Designing a minibinder against a SAWADEE domain-containing protein

The chemical problem at this site was its mixed surface. Leucine, valine and aromatic side chains lay among many acidic groups and several arginines, so a binder had to cover nonpolar patches without stranding charges away from water. The target was a SAWADEE domain-containing protein from Kalanchoe fedtschenkoi, and the binder was a helical chain of 63 residues.

Target sequence: MHAEFFPAMEMDHQDRNNTSPNEWAKLSTVPKVRPANKPLDGSKKGKDDEADLSKVEFEARSSKDGAWYDVDRILSHRSLPSGEVEVHVRFLGFGADEDEWVNLASSVRERSVPIEPYDCHLVNVGDILLCYQEKRDQAIYYDVRVLEIERRTHDMRGCRCLFSVQKEYDKSEEKVWLRRLCWCRKSPGH

Starting binder: MRRRAATFEEFQALREQHREQRAENETEEQVRQKAFVLAQRGGHSPEEQREMLERNLARFEVQ

Structure prediction before any mutation:
């Protein structure tokens, strides 16, 4: 039903005496007590990886607003004479009236993953990320480029760094907390 | 529901709930389409992609 879900308050502690990223990571890190790279009884990690199509989720960019939405399912695909591939997508939470054919290479990718607070230090100026925004009663995601980072001491409410980002679609800018940012999967191998 | 979760945690919980629902009801055709898209997007060799698909389709081999 309802999960516990608020780290509550952003008191703007503008203290620049940041806890170092290492300190934050230590705070969140529970060192795995074992070097899990020991495949004992044939713990076939590959089995999870190879059976993970049930765990694979996609997001797709709508041509109507340039935003990324979760994909409920891929209805079909087609190859164009140009060699481009299009896929017909059902968006999660929408009906068939909102189905789109989208370009696979540019507009379909594996679902982004949240950036964990202990990974805050991995975000750099110039990075392309996915930014979560609420708009008109919907969660909407846009590709953004990180323009500037104000590093601040984290507290019990989480990461306090402020990220200045620019939406790729319309070039608008805003400052956001880390929890609105996700790693995006823009190309193979990353 | 038109609205996504208002907080990060609510949104993640909603996604997890939807993931569980889809995984239980996924059809063979949906698995094939997913495999195709992943193969086109991923860095897997064609042979790795075929092996992945075959393994995931084995669950539907009740003939």
């Amino acid at each position: 039903m309802h999960a516990e879900f608020f780290p509550a308050m952003e008191m703007d502690h503008q203290d620049r005496n940041n806890t170092s990223p290492n300190e934050w990571a230590k705070l969140s890190t529970v060192p795995k007590v074992r070097p899990a790279n020991k495949p004992l009884d044939g713990s076939k990690k590959g089995k999870d990886d190879e059976a993970d199509l049930s765990k694979v989720e996609f997001e797709a960019r709508s041509s109507k607003d340039g935003a990324w939405y979760d994909v409920d399912r891929i209805l079909s695909h087609r190859s164009l004479p140009s060699g481009e591939v299009e896929v017909h997508v059902r968006f999660l939470g929408f009906g068939a009236d909102e189905d789109e054919w989208v370009n696979l290479a540019s507009s379909v990718r594996e679902r982004s993953v949240p950036i964990e607070p202990y990974d805050c230090h991995l975000v750099n100026v110039g990075d392309i990320l996915l930014c979560y925004q609420e708009k008109r009663d919907q969660a909407i995601y846009y590709d953004v480029r990180v323009l500037e980072i104000e590093r601040r001491t984290h507290d019990m409410r989480g990461c306090r760094c402020l990220f200045s980002v620019q939406k790729e679609y319309d070039k608008s800018e805003e400052k956001v907390w880390l929890r609105r940012l996700c790693w995006c999967r823009k190309s193979p191998g990353h | 529901m038109r609205r996504r979760a208002a907080t990060f945690e609510e949104f993640q919980a909603l996604r997890e709930q939807h993931r569980e629902q889809r995984a239980e009801n996924e059809t063979e055709e949906q698995v094939r389409q997913k495999a195709f898209v992943l193969a086109q997007r991923g860095g897997h060799s064609p042979e790795e992609q075929r092996e992945m698909l075959e393994r995931n389709l084995a669950r539907f081999e009740v003939q």

All structures and outcomes here were computed, and none came from an assay. Each variant was compared with the reference, meaning the best design so far, and every mutation was in the binder.

1. E10D+F11Y+Q12E altered the first helix. Phe11 had packed against target Tyr132, Ala139 and Tyr141, Gln12 had grazed target Pro114, and Glu10 had no steady partner. The variant was expected to bind about as well as the reference and was set aside. In a shifted pose, Tyr11 hydrogen-bonded to target Asp70 and Arg111, while binder Arg15 lost its salt bridge to Asp70. These changes may have cancelled.

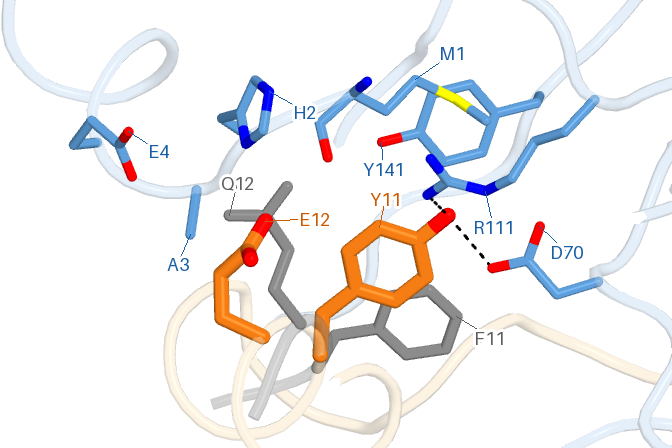
F11Y and Q12E near target Asp70, Arg111 and Tyr141, with old side chains gray, new ones orange and target residues blue. The close-ups each come from a single predicted structure, whose polar contacts are dashed; the text counts only contacts that most of the models share.

2. R2T+G43Q changed two loop residues. Arg2 had only brushed target Asp137 and Gln138, and Gly43 made no lasting contact. Predicted binding stayed level, so neither mutation was kept. The pose moved, Thr2 grazed target Phe94 and Gln43 found no partner, suggesting that little had been lost or gained.

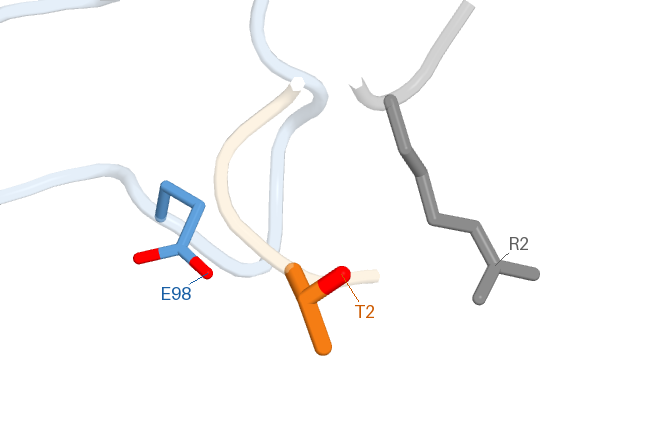
R2T beside target Glu98.

3. R15K+R19Y replaced arginines that formed salt bridges to target Asp70 and Glu57, respectively, both near target Arg111. Neither a stronger nor a weaker binder was expected, and the reference stood. With the pose shifted, Lys15 preserved the Asp70 bridge and Tyr19 packed against Glu57. Removing the charge at position 19 sacrificed an attraction but also a repulsion, plausibly an even trade.

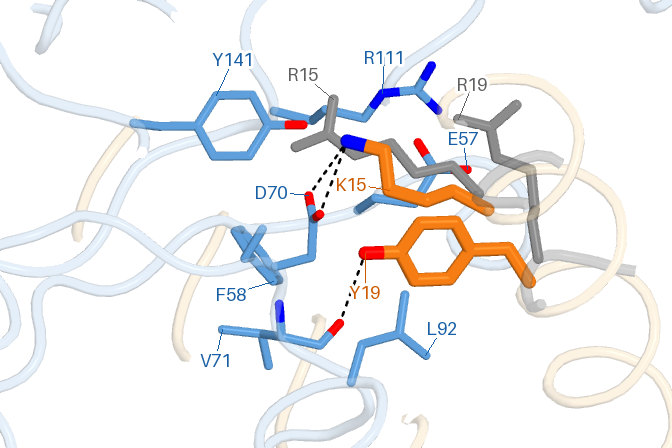
R15K and R19Y among target Glu57, Asp70 and Arg111.

4. G42R+H44Y changed the end of the second helix and the following loop, where neither old residue had steadily touched the target. This variant was expected to be a stronger binder and became the reference. The pose adjusted, and Arg42 formed salt bridges with target Asp49 and Glu110, while Tyr44 remained unengaged. A long cation reaching these acids offered a likely explanation, although the mutations were not separated.

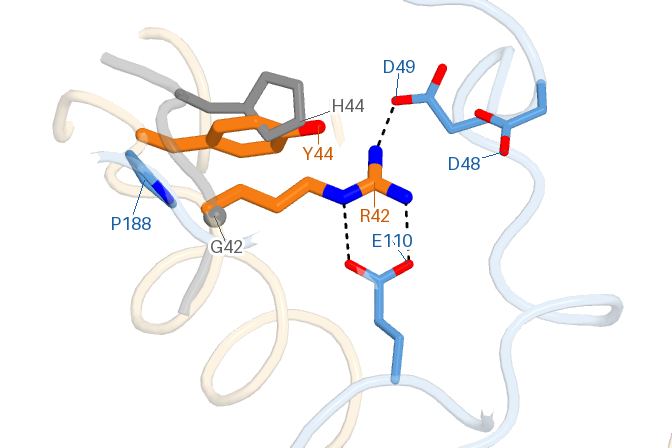
G42R and H44Y with target Asp48, Asp49, Glu110 and Pro188.

5. R2Q+A6S modified the N-terminal loop, where Arg2 now skimmed target Phe94 and Ala6 made a backbone hydrogen bond to target Tyr132. Expected binding was essentially unchanged, and the pair was dropped. Gln2 barely reached target Gly93 and Phe94, and Ser6 traded its hydrogen bond for a glancing contact with target Glu134. That bond apparently contributed little.

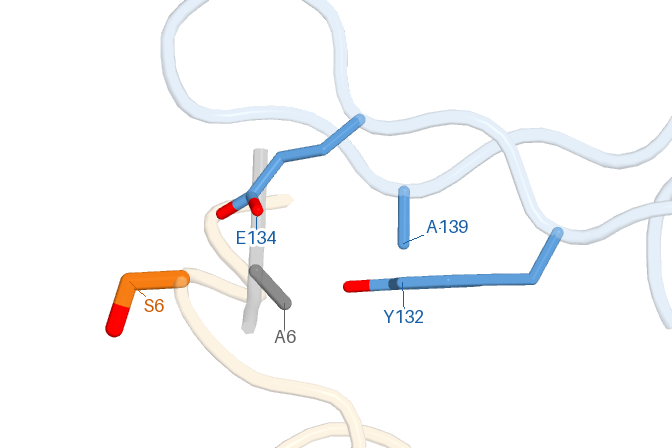
A6S near target Tyr132, Glu134 and Ala139.

6. R15Y+F36Y placed a tyrosine in each of the first two helices. Arg15 had formed salt bridges with target Glu59 and Asp70, and Phe36 had rested on target His77 and Val85. A far weaker binder was expected, and the variant was rejected. The complex could not be modelled reliably, so no new contacts could be read. Losing the cation, which lysine had preserved in variant 3, was a plausible cause, but the added hydroxyl at position 36 could not be excluded.

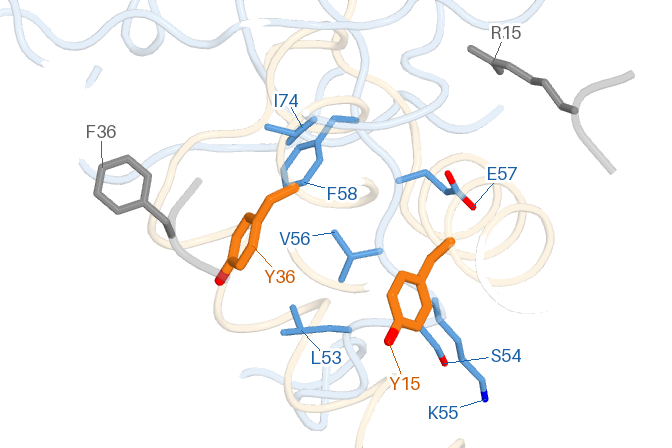
R15Y and F36Y, with target Leu53 through Phe58 and Ile74 drawn.

7. F8L+K34R+R41L touched both of those helices again. Phe8 had packed on target Tyr132 and Arg179, and Lys34 had hydrogen-bonded to the backbone of target Leu53 and Val56. Arg41 had lain against target Leu104 and hydrogen-bonded to target Ala105, Val108 and Ser187. Together the mutations were expected to give a stronger binder, and all were carried forward. Leu8 still met Tyr132 and Arg34 retained the backbone bonds, while Leu41 nestled among target Phe58, Leu104, Val108, Arg109 and Pro188. Leucine probably suited this largely nonpolar pocket better than a charged group did, though it was not tested alone.

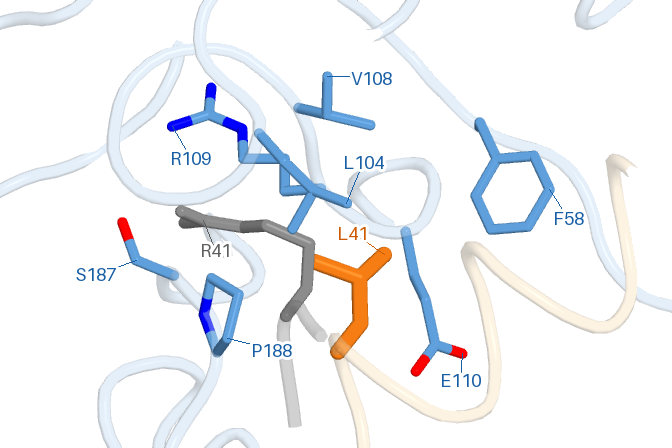
R41L among target Phe58, Leu104, Val108, Arg109 and Pro188.

8. R19N+Q30E replaced Arg19, which paired with target Glu57, and Gln30, which lightly touched target Arg73. The result was expected to be a weaker binder and was not kept. In an altered pose, Asn19 scarcely reached Glu57, while Glu30 formed a salt bridge with Arg73. Because variant 3 had given up the Glu57 bridge without penalty, that loss alone was an incomplete explanation. A new ion pair evidently did not guarantee a predicted gain.

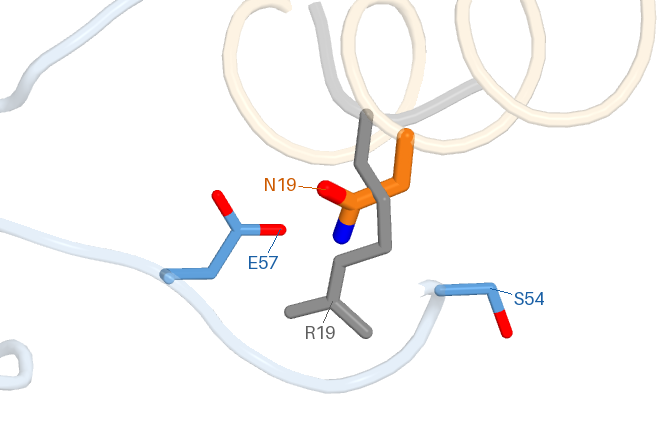
R19N near target Ser54 and Glu57.

9. A5R+Q33D changed Ala5, which skirted target Asp137 through Ala139, and Gln33, which packed along target Ile74, Leu75 and Ser76 and hydrogen-bonded to target His77. The variant was expected to be a comparable binder, leaving the reference in place. Arg5 found no steady partner, and the shorter Asp33 kept only Ile74. As the pose shifted, binder Gln30 and Val37 gained packing on target Arg73 and Leu104, respectively, perhaps in compensation.

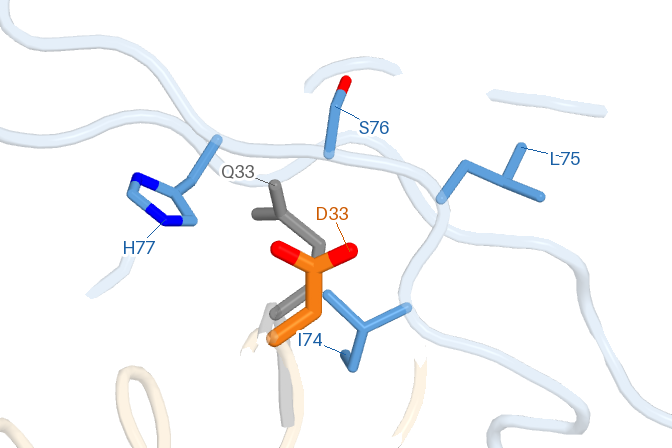
Q33D beside target Ile74, Leu75, Ser76 and His77.

10. R4Y+V37E+L38G combined a loop mutation with two in the second helix. Arg4 had grazed target Asp137 and Gln138. Val37 had packed on target Phe58, Ile74 and Val87, and Leu38 on target Leu53, Val56, Phe58 and Glu110. The combination was expected to be a much weaker binder and was discarded. No trustworthy pose emerged. Glutamate would have buried a charge in a nonpolar patch, and glycine would have removed packing and loosened the helix, but their separate costs remained unknown.

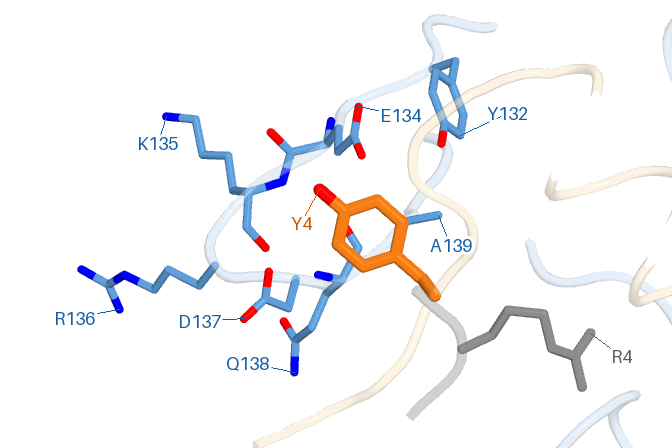
R4Y near target Tyr132 and Glu134 through Ala139.

11. R2P+F11L replaced Arg2, by then touching target Phe94 and Ala139, and Phe11, which packed on target Tyr141. A stronger binder was expected, and this variant took over as the reference. Leu11 kept the Tyr141 contact and Pro2 lay against target Glu98. Binder Ala5 and Thr7 settled onto target Gln138 and Asp137, and binder Ala6 formed a backbone hydrogen bond with Ala139. A stiffer terminus or a smaller side chain at position 11 may have helped this loop seat itself.

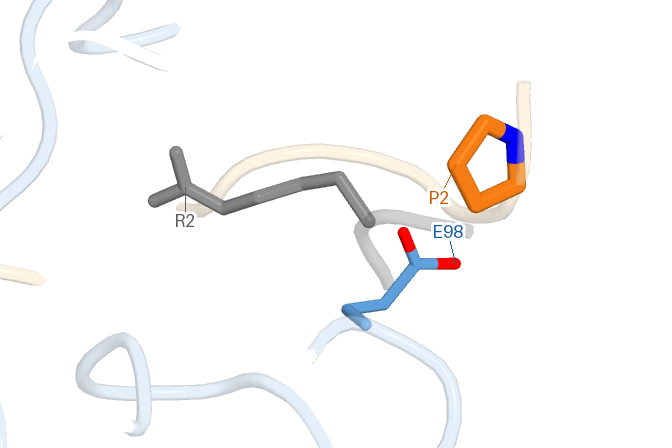
R2P beside target Glu98.

12. L8F+R34K restored two starting residues. Leu8 had packed on target Tyr132, and Arg34 on target Leu53 and Phe58, with a hydrogen bond to the Leu53 backbone. No appreciable change in binding was expected, so the reference was retained. Phe8 and Lys34 did much the same jobs as the residues they replaced. This pointed to R41L as the main contributor in variant 7, although the background had since changed.

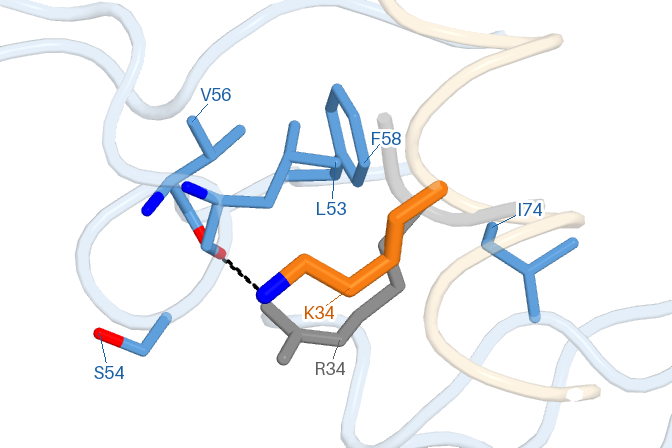
R34K near target Leu53, Val56 and Phe58.

13. R19E+R42M removed two positive charges. Arg19 had sat near target Arg111, while Arg42 had formed a salt bridge with target Glu110 and a hydrogen bond to the target Glu50 backbone. The variant was expected to be an equivalent binder and was not adopted. Glu19 faced the like charge of target Glu57, and Met42 only brushed target Glu110 and Pro188. New contacts from binder Arg3 to target Ser62 and Tyr69 may have compensated, but the result cautioned against crediting variant 4 wholly to salt bridges.

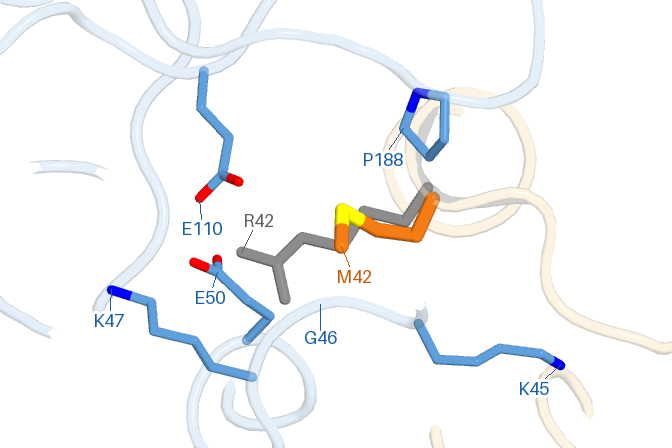
R42M near target Glu50, Glu110 and Pro188.

14. A6S+T7S changed Ala6, whose backbone bonded to target Ala139, and Thr7, which rested on target Asp137. Predicted binding again matched the reference, which remained in use. Ser6 took over the Asp137 contact, and binder Ala5 took over the backbone bond. The loop seemed to have slipped by one residue while holding the target in a similar way.

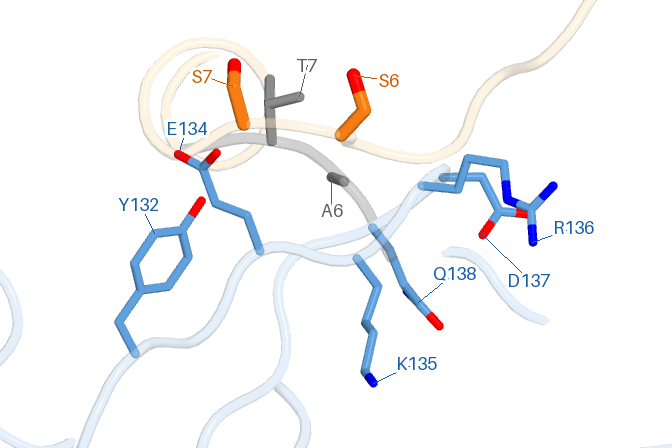
A6S and T7S along target Tyr132 and Glu134 through Gln138.

15. E47T+N56F altered the third helix. Glu47 had no steady partner, whereas Asn56 had packed on target Leu53 and hydrogen-bonded to the backbone of target Ala51 and Leu53. The expected binder was no stronger and no weaker, and the mutations were left behind. Thr47 stayed clear of the target, while Phe56 packed on target Glu50 and Leu53. Added nonpolar contact probably offset the lost hydrogen bonds.

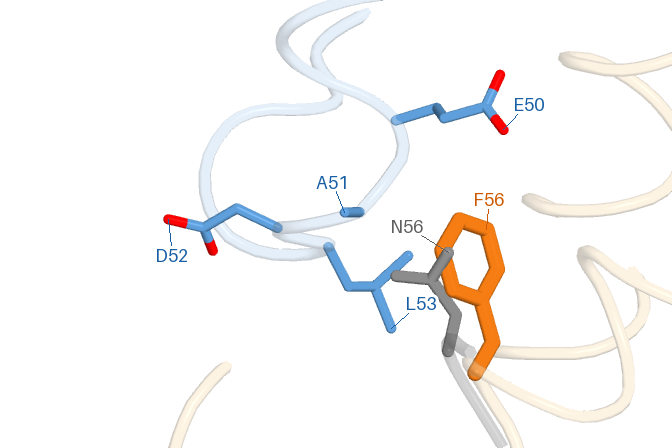
N56F beside target Glu50, Ala51, Asp52 and Leu53.

16. L11N+Q30M+F36Y replaced Leu11 on target Tyr141, Gln30 at the edge of target Arg73, and Phe36 on target His77 and Val85. This variant was expected to be a weaker binder, so the reference held. Met30 packed on Arg73 and Tyr36 kept both partners, but Asn11 lost contact, the pose moved, and the N-terminal loop shed contacts gained in variant 11. The small polar residue at position 11 was the likeliest cause. The intact packing of Tyr36 also made R15Y the stronger suspect in variant 6.

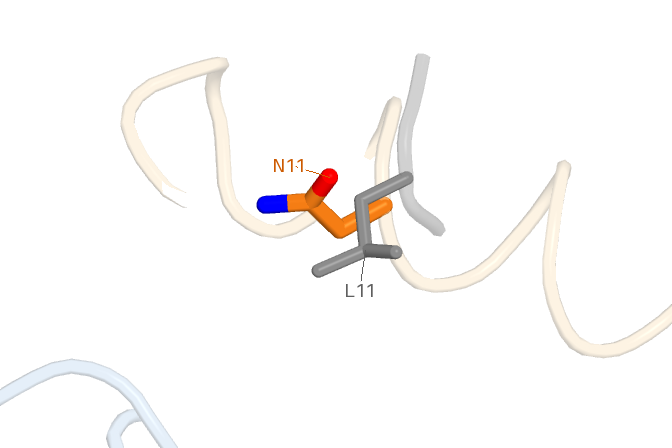
L11N, with no target residue close enough to be drawn.

The best design overall was variant 11, carrying R2P+F8L+F11L+K34R+R41L+G42R+H44Y. It was expected to be a far stronger binder than the starting design, and its interface was modelled with confidence.

Final binder: MPRRAATLEELQALREQHREQRAENETEEQVRQRAFVLAQLRGYSPEEQREMLERNLARFEVQ

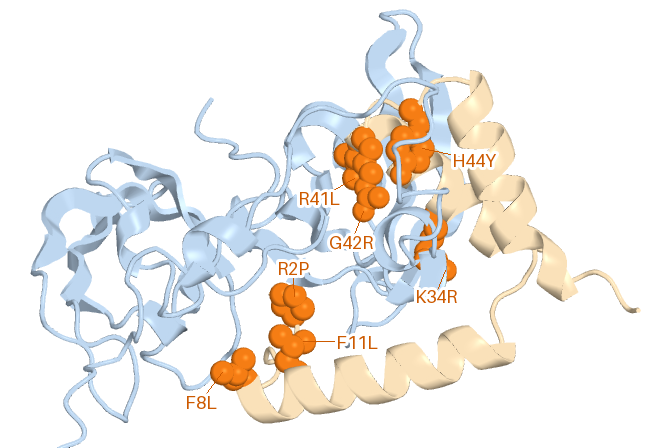
The final complex, with the target pale blue, the binder pale orange and side chains that differ from the start as orange spheres.

The predictions favored a nonpolar face on the binder's second helix, with Val37, Leu38 and Leu41 gathered around target Phe58 and its neighbors Val56, Ile74, Leu104 and Val108. Alongside them, binder Phe36 covered target His77 and Val85, and either lysine or arginine at position 34 reached the target Leu53 backbone. On the first helix, they favored a cation at position 15 for target Asp70, and leucines at positions 8 and 11 for target Tyr132 and Tyr141, although phenylalanine also served at 8.

Binder Pro2 accompanied a loop seated along target Asp137 through Ala139, and binder Arg42 suited the acidic rim at target Glu110 without appearing indispensable. Binder positions 6, 7, 33 and 56 tolerated the substitutions tried. The changes to avoid, each inferred from combined mutations, were a charge or glycine in the nonpolar patch at 37 and 38, loss of the cation at 15, a small polar residue at 11, and asparagine at 19 together with glutamate at 30.